Scientist: How does a binder cover a greasy patch of protein while satisfying the charged and polar groups around it? That is the problem at this site on a bacterial TrmB family transcriptional regulator.

The target sequence is: MARSRNNGVPLTTASAPASLVTRLEGLGLSRNEALAYLTLLEADEEDGLTGYEVASRSSIPRSAVYTVLRKLQSAGAAFGYGEKPERFVANEPGKWLEQVRRSAEATIQEAARELHQLPKRPRPEPVWILRRYEEVMRRIDHMIRSAEQSVWISMWPRELERLRPALESVADRTLHRVIHSPAALSEPFPGFSCWTDNVSDDETKSTWSHKALVVIDRREALIGGTEPLADNHAVFTSNPSLVDVATNHIILDITMMARLQGENPEPVVSPMMRPHLLPSMLESGNLPAPTLHQAR

The starting minibinder, 81 residues long, is: MKSDDWSDFFRLLGEFLFLVYSGRLTLKQMEEIAEEAEEKLTDQQQAVLLILMDYFASRRGTKELQELAKKIKNDFFKKQE

Computed backbone of the complex, before any changes:
């Protein structure tokens, strides 16, 4: 029954993939601990290895090997037993990895509770100025993925397409999801009510500066430039009055476009105008189905 | 005199938004708003106002207004470097 884990071809620690060692380090092991675990796992000996044998089959110094093995025991990655000499056996990978997963989850949950309980002092909400295109786009991506109640966006198709994975990540969640775009979309974004104006890239000859406005949960806003090769100046803020300005602008853009086209914007903009009712509307399912509207 | 409250900021922003959305904003009025912002606002408030003026001019302004708003904003940020 021993050493049946590798399709009949034994492995040595000298041949272990560097990527596997790196992955074990990512799970919290030191490099020597990862090497020791793999050495134990590949051992032919049914009763495990002594620390001396682990050191002789690895690059771990003999002076450090028992400390490394104690750390593996503490991590649940190895078991030690016997006396004169003590022997060590690797925990089964599946069992050990499940223990790591459970321990990490418990630690995250406790940290979340403790962080939530930290005292908060009243402070003016900071205003952040972002400049680089990649920094701005990464902030928007994070804002969208973190949404809990609403995602309201005014943005050009180029940037929307780049954000498609983030937008799709929230398409099935219980959120109010609205996109306005100055130009036509080649295809809609699932789960979003999309309202597009009729600015053409051909008509602009690349003279239009791309800008974005993003409002998440009516608590955070980003407003500013999104040009790949220039310094952008974009505001990121949780200041309630600035969030209100951003929200009202999106409402105005949709409302004005809808009225010029003879459309009814009320189902989309009413939840934006009444944010105190939005949680109950989400809970009861009283939001309208997503629609696509394109100005001509 | 500069202030940590935002009342002058929102008054200037409101004036700008009214003018640009009504189609009555002139180049001179934009310069006057920016000059008053320099006089009355903190550097942070001024930076935010100029970014917003650039944004809203890009949505509602004439081409000349868009270029001026962008220039005013960029000049401010050069001086901050």
């Amino acid at each position: 029954m021993a050493r049946s884990r590798n399709n009949g071809v034994p492995l040595t620690t000298a041949s272990a993939p560097a990527s596997l060692v790196t992955r074990l380090e990512g799970l919290g092991l030191s490099r020597n601990e990862a090497l020791a675990y793999l050495t134990l796992l590949e051992a032919d000996e049914e009763d495990g290895l002594t620390g001396y044998e682990v050191a002789s089959r690895s690059s771990i110094p003999r002076s450090a090997v028992y400390t490394v093995l104690r750390k593996l025991q503490s991590a649940g990655a190895a078991f030690g037993y016997g006396e004169k000499p003590e022997r060590f056996v690797a925990n089964e990978p599946g069992k050990w990895l499940e223990q790591v997963r459970r321990s990490a989850e418990a630690t995250i949950q406790e940290a979340a509770r403790e962080l939530h309980q930290l005292p908060k002092r009243p402070r003016p909400e900071p205003v952040w100025i972002l400049r680089r295109y990649e920094e701005v786009m990464r902030r928007i991506d994070h804002m969208i993925r973190s949404a809990e109640q609403s995602v309201w966006i005014s943005m050009w198709p180029r940037e929307l397409e780049r954000l498609r994975p983030a937008l799709e990540s929230v398409a099935d969640r219980t959120l109010h999801r609205v996109i306005h775009s100055p130009a036509a979309l080649s295809e809609p974004f699932p789960g979003f009510s999309c309202w597009t104006d009729n600015v053409s890239d051909d008509e602009t000859k690349s003279t239009w500066s791309h800008k974005a406005l993003v409002v998440i949960d009516r608590r955070e806003a980003l407003i500013g430039g999104t040009e790949p090769l220039a310094d952008n100046h974009a505001v990121f803020t949780s200041n309630p009055s600035l969030v209100d300005v951003a929200t009202n602008h999106i409402i105005l853009d949709i409302t004005m476009m809808a009225r010029l086209q003879g459309e009814n914007p009320e189902p989309v903009v009413s939840p934006m105008m009444r944010p105190h009712l939005l949680p109950s509307m989400l809970e009861s399912g009283n939001l309208p189905a997503p629609t696509l509207h394109q100005a001509r | 005199m500069k202030s940590d409250d935002w009342s002058d900021f929102f008054r200037l922003l409101g004036e700008f938004l009214f003018l640009v959305y009504s189609g009555r904003l002139t180049l001179k009025q934009m310069e006057e708003i920016a000059e008053e912002a320099e006089e009355k606002l903190t550097d942070q408030q001024q930076a935010v106002l100029l970014i917003l003026m650039d944004y809203f001019a890009s949505r509602r302004g004439t081409k000349e207004l868009q270029e001026l708003a962008k220039k005013i904003k960029n000049d401010f940020f050069k001086k901050q470097e």

Colleague: Its third helix lies across the target's strands and a helix, with its first and fourth helices also making contact. All structures and binding effects here are computed, not measured. Each candidate is made from, and compared with, the best design so far, the reference.

Scientist: Before I put R59L/N74Q on the order sheet, is it predicted to hurt binding?

Colleague: Yes, predicted binding suffers, so we keep the starting design. In helix 3, Leu59 still touches the target's His249 but cannot form arginine's salt bridge to Asp253. In helix 4, Gln74 loses a marginal contact with target His233, and the binder's Lys73 loses its hydrogen bond to that histidine. Either mutation could be responsible.

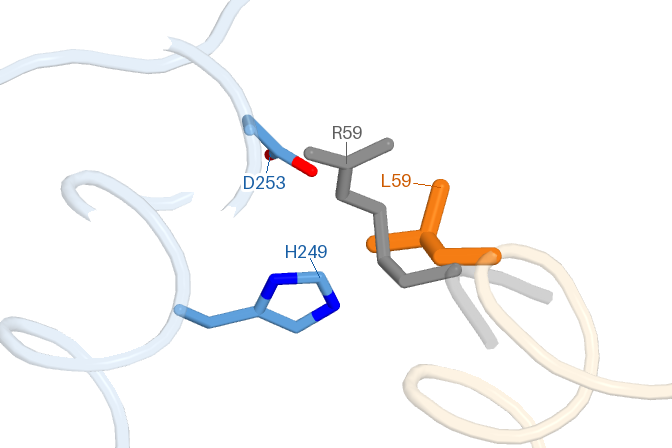
R59L near target His249 and Asp253, with the old binder laid onto the new pose, the old side chain gray, the new one orange and target residues blue. Here and below, any dashes link polar atoms that lie close in one sampled model; the text goes by what most predictions agree on, which may be fewer bonds.

Scientist: Would you expect F10Y/Y21M to help the binder engage the target?

Colleague: Yes, it is expected to help, and it becomes the reference. Both positions are in helix 1. Tyr10 keeps target Ser241 and trades contact with Leu242 for a hydrogen bond to Asn239, while Met21 rests on target Leu252 as tyrosine did. Elsewhere, the binder's Arg60 gains a hydrogen bond to target His249. This pair alone cannot tell us which mutation helps.

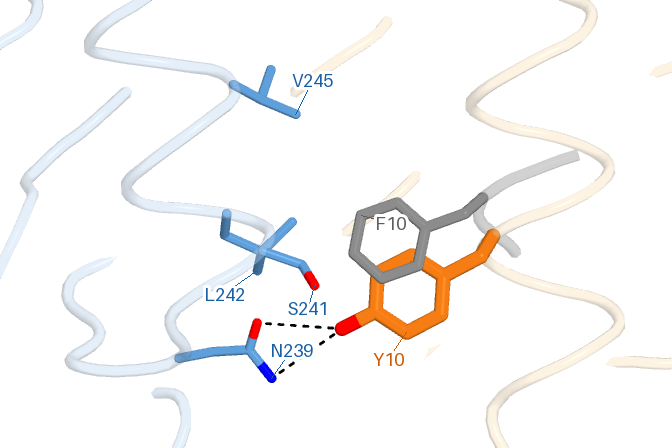
F10Y beside target Asn239, Ser241, Leu242 and Val245.

Scientist: Tighter or looser predicted binding after E81S?

Colleague: Neither, really, so the reference stands. The binder's last residue gives up a salt bridge to target Arg131, and serine finds no lasting partner. An ion pair at a flexible chain end may be worth little.

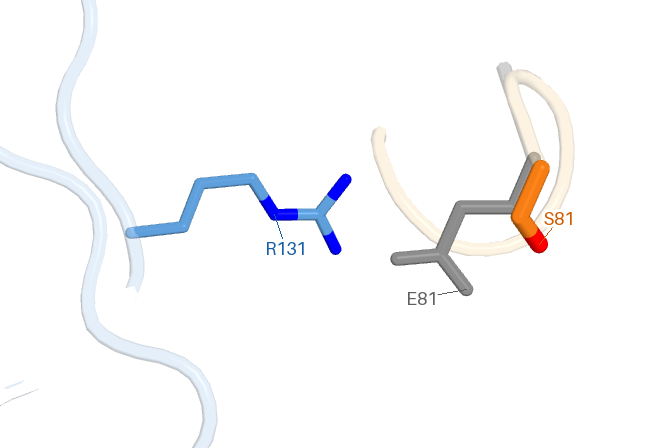
E81S beside target Arg131.

Scientist: True or false: R60I would boost the computed affinity.

Colleague: False; computed affinity falls sharply, and Arg60 stays. From helix 3, that arginine hydrogen-bonds to the target's His249, leans on Leu252 and pairs with Asp253. Isoleucine can supply neither polar interaction, which may explain the loss, but the candidate cannot be placed reliably on the target.

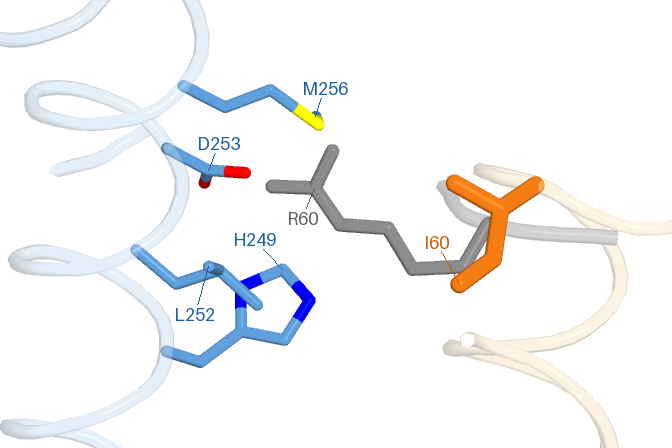
R60I with target His249, Leu252, Asp253 and Met256.

Scientist: I'm deciding whether to order Y10F. Is it predicted to bind better or worse than the reference?

Colleague: Better; modelled binding improves, and this is the new reference. Restoring phenylalanine sacrifices the hydrogen bond to target Asn239 and recovers contact with Leu242, suggesting that nonpolar packing is worth more here. Only Y21M now differs from the start, so it earns the credit for the earlier gain, though its contacts don't show why.

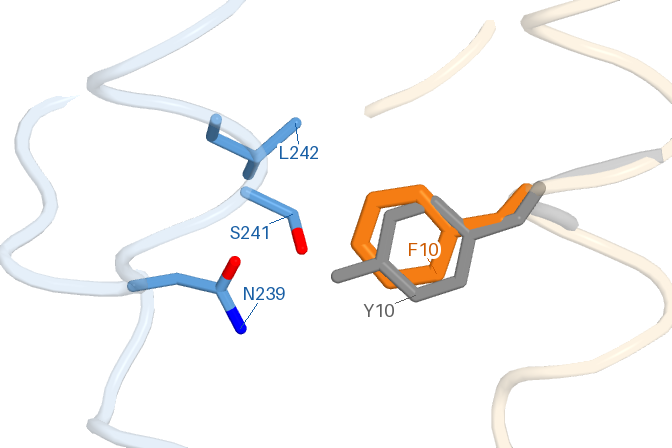
Y10F beside target Asn239, Ser241 and Leu242.

Scientist: Before I order F77M/K78R/E81D, should I expect it to hurt binding?

Colleague: No, it is predicted to help, and all three mutations carry forward. In helix 4, Met77 covers target Ile129 and His233 as phenylalanine did, and the terminal Asp81 preserves the bridge to target Arg131. Arg78 forms a salt bridge with target Asp231, where lysine had no steady partner, and the binder's Lys73 and Asn74 now reach that residue too. This network plausibly explains the gain, although no mutation is isolated.

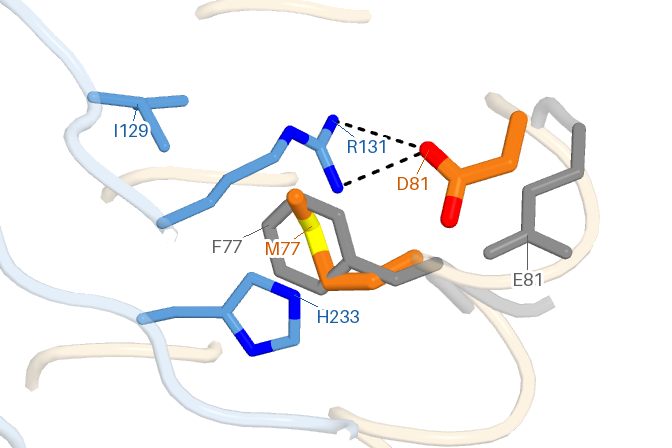
F77M/E81D with target Ile129, Arg131 and His233.

Scientist: Would you expect I51V/F56L to improve engagement?

Colleague: No, it is expected to hinder engagement greatly, so neither is kept. Both helix 3 side chains shrink. Val51 retains target Val235 and picks up Ile223, but loses Ile129, His233 and Ala234. Leu56 touches target His249 without reaching Val245 as phenylalanine does. Helix 1 contacts shift too, perhaps because the centre is underfilled.

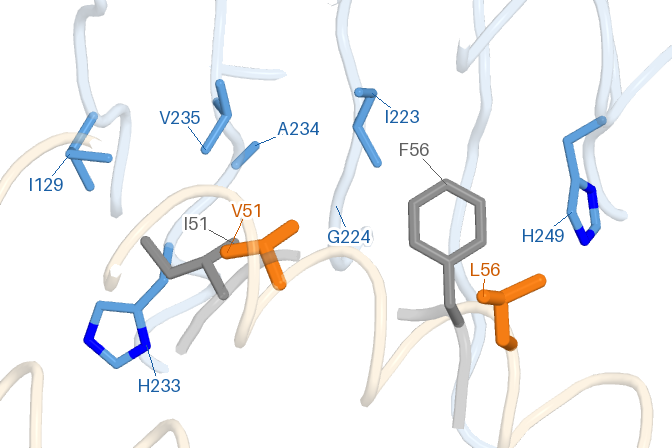
I51V/F56L among target residues including Ile129, Ile223, His233, Val235 and His249.

Scientist: Tighter or looser in the predictions after F56Q/M77L?

Colleague: Far looser, and the reference holds. No trustworthy bound arrangement emerges, so the new contacts are unknown. Polar glutamine probably replaces the ring poorly against target Val245 and His249, but losing methionine's fit against target Ile129 and His233 could also matter.

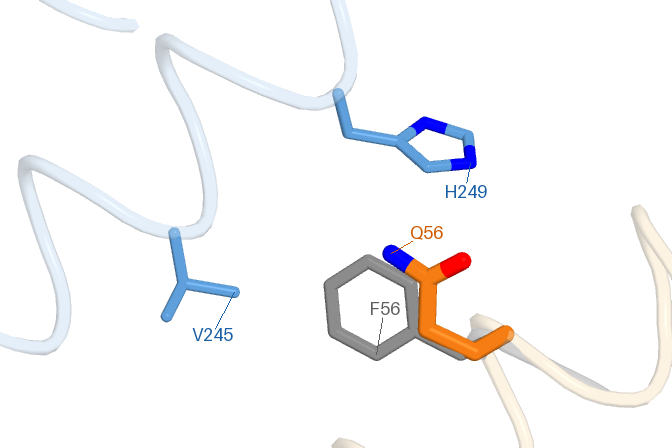
F56Q near target Val245 and His249, with the candidate laid onto the reference's pose.

Scientist: True or false: D8E/L52I/R60S would raise predicted affinity.

Colleague: False; predicted affinity goes down, and the candidate is dropped. Position 8 in helix 1 has no steady target contact either way, and position 52 in helix 3 moves from target Ile223 to Leu242. The short Ser60 loses arginine's whole hold on target His249, Leu252 and Asp253, making it the likeliest cause.

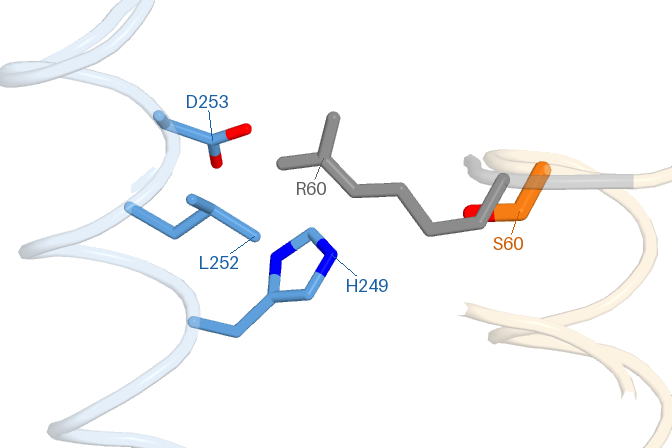
R60S with target His249, Leu252 and Asp253.

Scientist: I'm considering F10I. Is its modelled binding better or worse than the reference's?

Colleague: Much worse, so Phe10 remains. The ring lies against target Ser241 and Leu242, whereas isoleucine only grazes Ser241. Some distant contacts with target Ala234 and Asp231 also disappear. Being hydrophobic is apparently insufficient here without the ring's reach and shape.

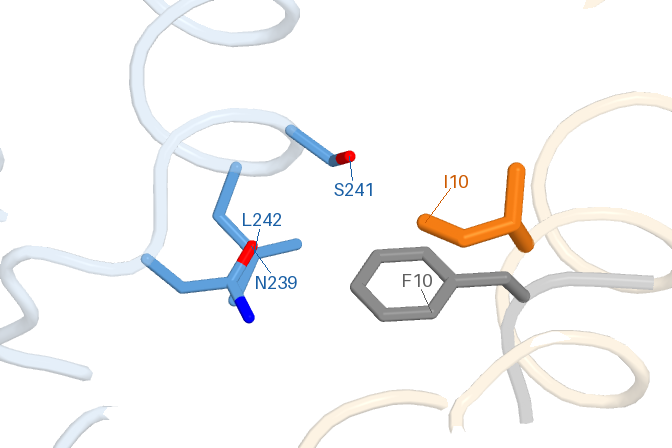
F10I beside target Asn239, Ser241 and Leu242.

Scientist: Before R60L/Q66V goes on the order sheet, do the predictions say it hurts?

Colleague: Yes, predicted binding suffers badly, and we keep neither. Leu60 merely brushes target His249, with no hydrogen bond or salt bridge. In helix 4, Val66 loses only glutamine's faint contact with target Trp208, so I suspect mainly the missing arginine.

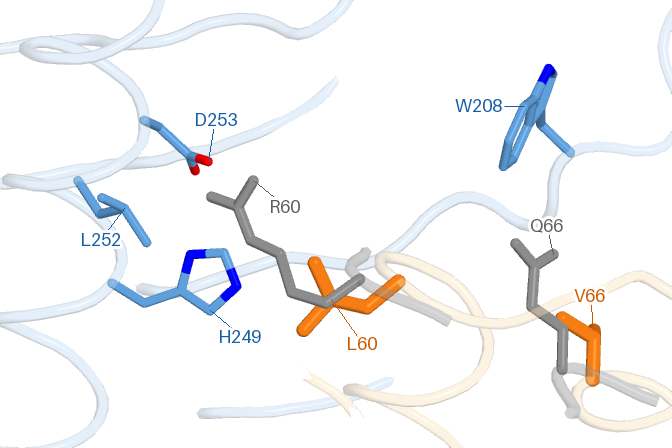
R60L/Q66V with target Trp208, His249, Leu252 and Asp253.

Scientist: Would you expect Q44Y/N74Q to help engagement?

Colleague: No, modelled engagement is far poorer, and the reference is unchanged. In helix 3, Tyr44 keeps glutamine's hydrogen bond to the backbone of target Val127, adds one to Ile129 and lies against both. Gln74 hydrogen-bonds to target Asp231, which asparagine simply touches. Those contacts don't explain the drop. The cost may lie elsewhere: the binder's Lys73 loses its hydrogen bonds to target Asp231 and His233, and its Phe9 leaves target Leu242.

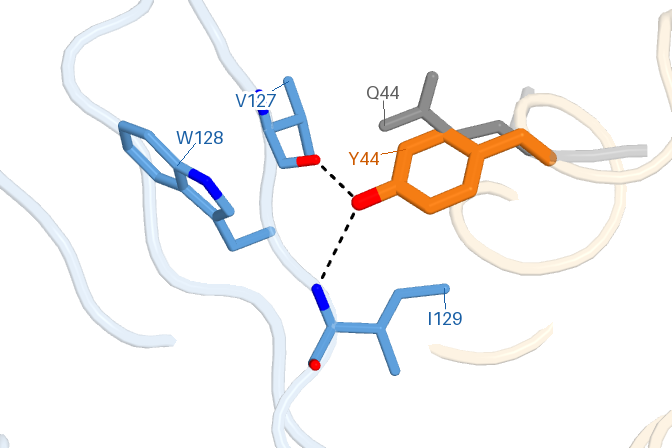
Q44Y alongside target Val127, Trp128 and Ile129.

Scientist: Is binding computed to be tighter or looser with L17V/R60K/R78M?

Colleague: Much looser, so none carries forward. In helix 1, Val17 falls short of target Val245, which leucine reaches, and Met78 forfeits the salt bridge to target Asp231. Lys60 stays positive yet only skims target Asp253 and Met256. Charge alone may not replace arginine's long, hydrogen-bonding side chain, though the three losses cannot be separated.

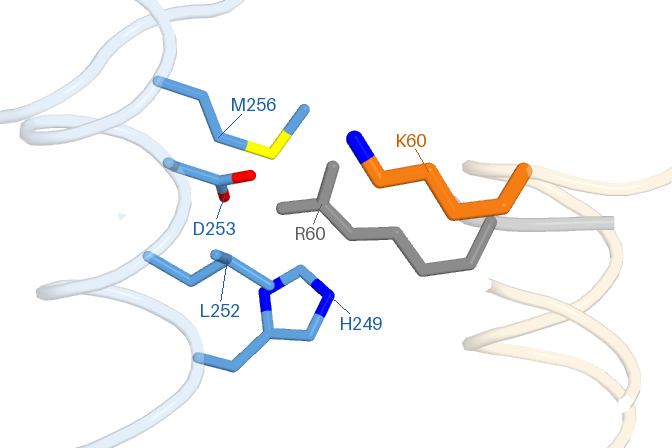
R60K with target His249, Leu252, Asp253 and Met256.

Scientist: True or false: F56S/S58Q would boost the expected affinity.

Colleague: False; expected affinity drops steeply, and the reference stays. Its Phe56 covers target Val245 and His249, while nearby Ser58 sits against target Lys211. The candidate has no dependable placement, so I can only infer that serine leaves a gap at 56, with glutamine possibly crowding position 58.

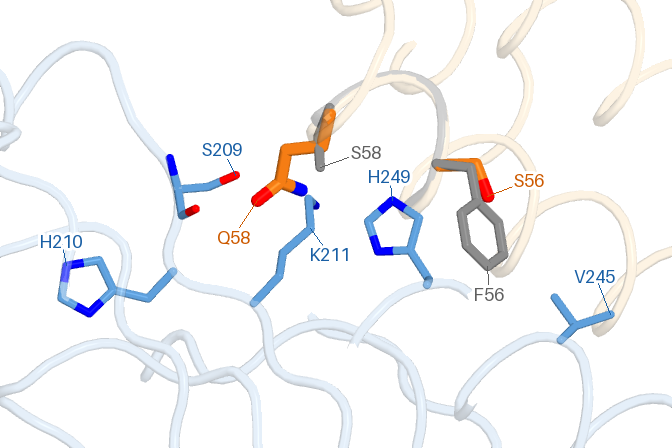
F56S/S58Q near target Lys211, Val245 and His249, with the candidate laid onto the reference's pose.

Scientist: I'm weighing an order for F56L/R59K. Better or worse than the reference?

Colleague: Far worse in predicted binding, so it is set aside. Leu56 again misses target Val245. Lys59 preserves the salt bridge to target Asp253 but loses arginine's contact with His249, and helix 1 contacts rearrange. Every replacement of Phe56 so far accompanies a large loss, though always alongside another mutation.

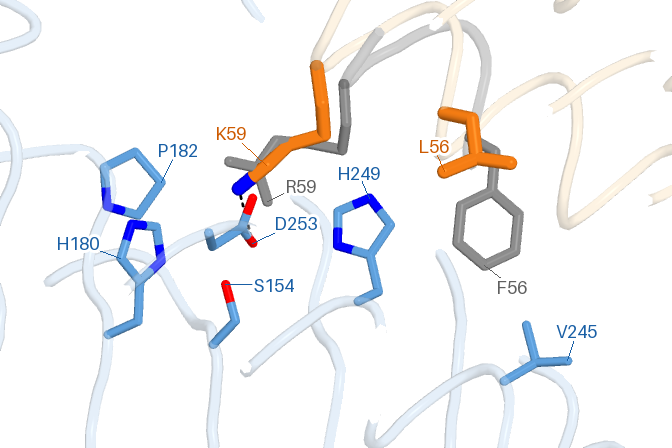
F56L/R59K among target residues including Val245, His249 and Asp253.

Scientist: Before I add F10Y/S58L to the order, is it expected to harm binding?

Colleague: Yes, computed binding suffers severely, and neither is adopted. Tyr10 again exchanges target Leu242 for Asn239, a trade already disfavored. Leu58 extends beyond serine's contact with target Lys211 to Trp208 and Ser209, while the binder's Met21 loses a contact it has in the reference with target His249. Leucine's broader packing doesn't rescue the pair, and its own effect is unknown.

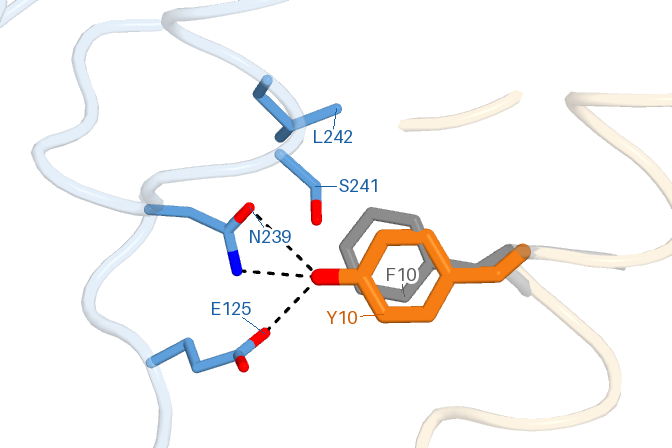
F10Y with target Glu125, Asn239, Ser241 and Leu242.

Scientist: Would you expect L52I alone to help the binder engage?

Colleague: No, predicted engagement seems unaffected, so Leu52 stays. Isoleucine keeps target Ile223 and adds Leu242, so either isomer appears to fit. That strengthens the suspicion that R60S causes the loss in D8E/L52I/R60S.

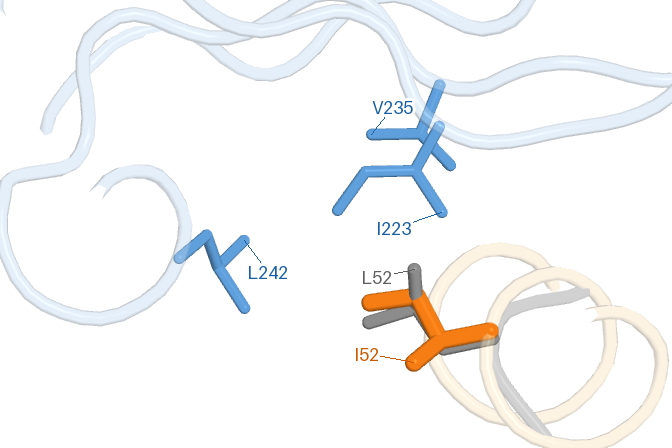
L52I beside target Ile223, Val235 and Leu242.

Scientist: Which design comes out best overall?

Colleague: The one carrying Y21M/F77M/K78R/E81D, which is predicted to bind far better than the start and has a confidently modelled interface.

Its sequence is: MKSDDWSDFFRLLGEFLFLVMSGRLTLKQMEEIAEEAEEKLTDQQQAVLLILMDYFASRRGTKELQELAKKIKNDFMRKQD

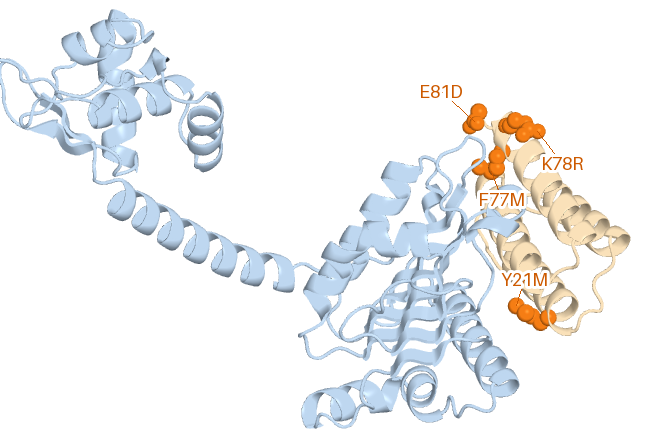
The whole final complex, with the target pale blue, the binder pale orange and side chains that differ from the start as orange spheres.

Scientist: What does this target want from a binder, then?

Colleague: The predictions favor a well-filled hydrophobic centre on helix 3: Val48, Ile51, Leu52 and Tyr55 against the target's strands, and Phe56 across its Val245 and His249. On helix 1, they favor methionine at 21 and phenylalanine, over tyrosine or isoleucine, at 10.

Around that centre, they favor complementary charges: the binder's Arg59 and Arg60 at target Asp253, its Asp54 at target Lys211, and its Arg78, supported by Lys73, at target Asp231. The evidence is most direct for Phe10, Met21 and Arg60, whose effects can be isolated, while position 52 tolerates isoleucine and the salt bridge at 81 seems dispensable.

They argue against shrinking the central side chains, replacing Arg60, or accepting a new contact without checking what it disturbs elsewhere.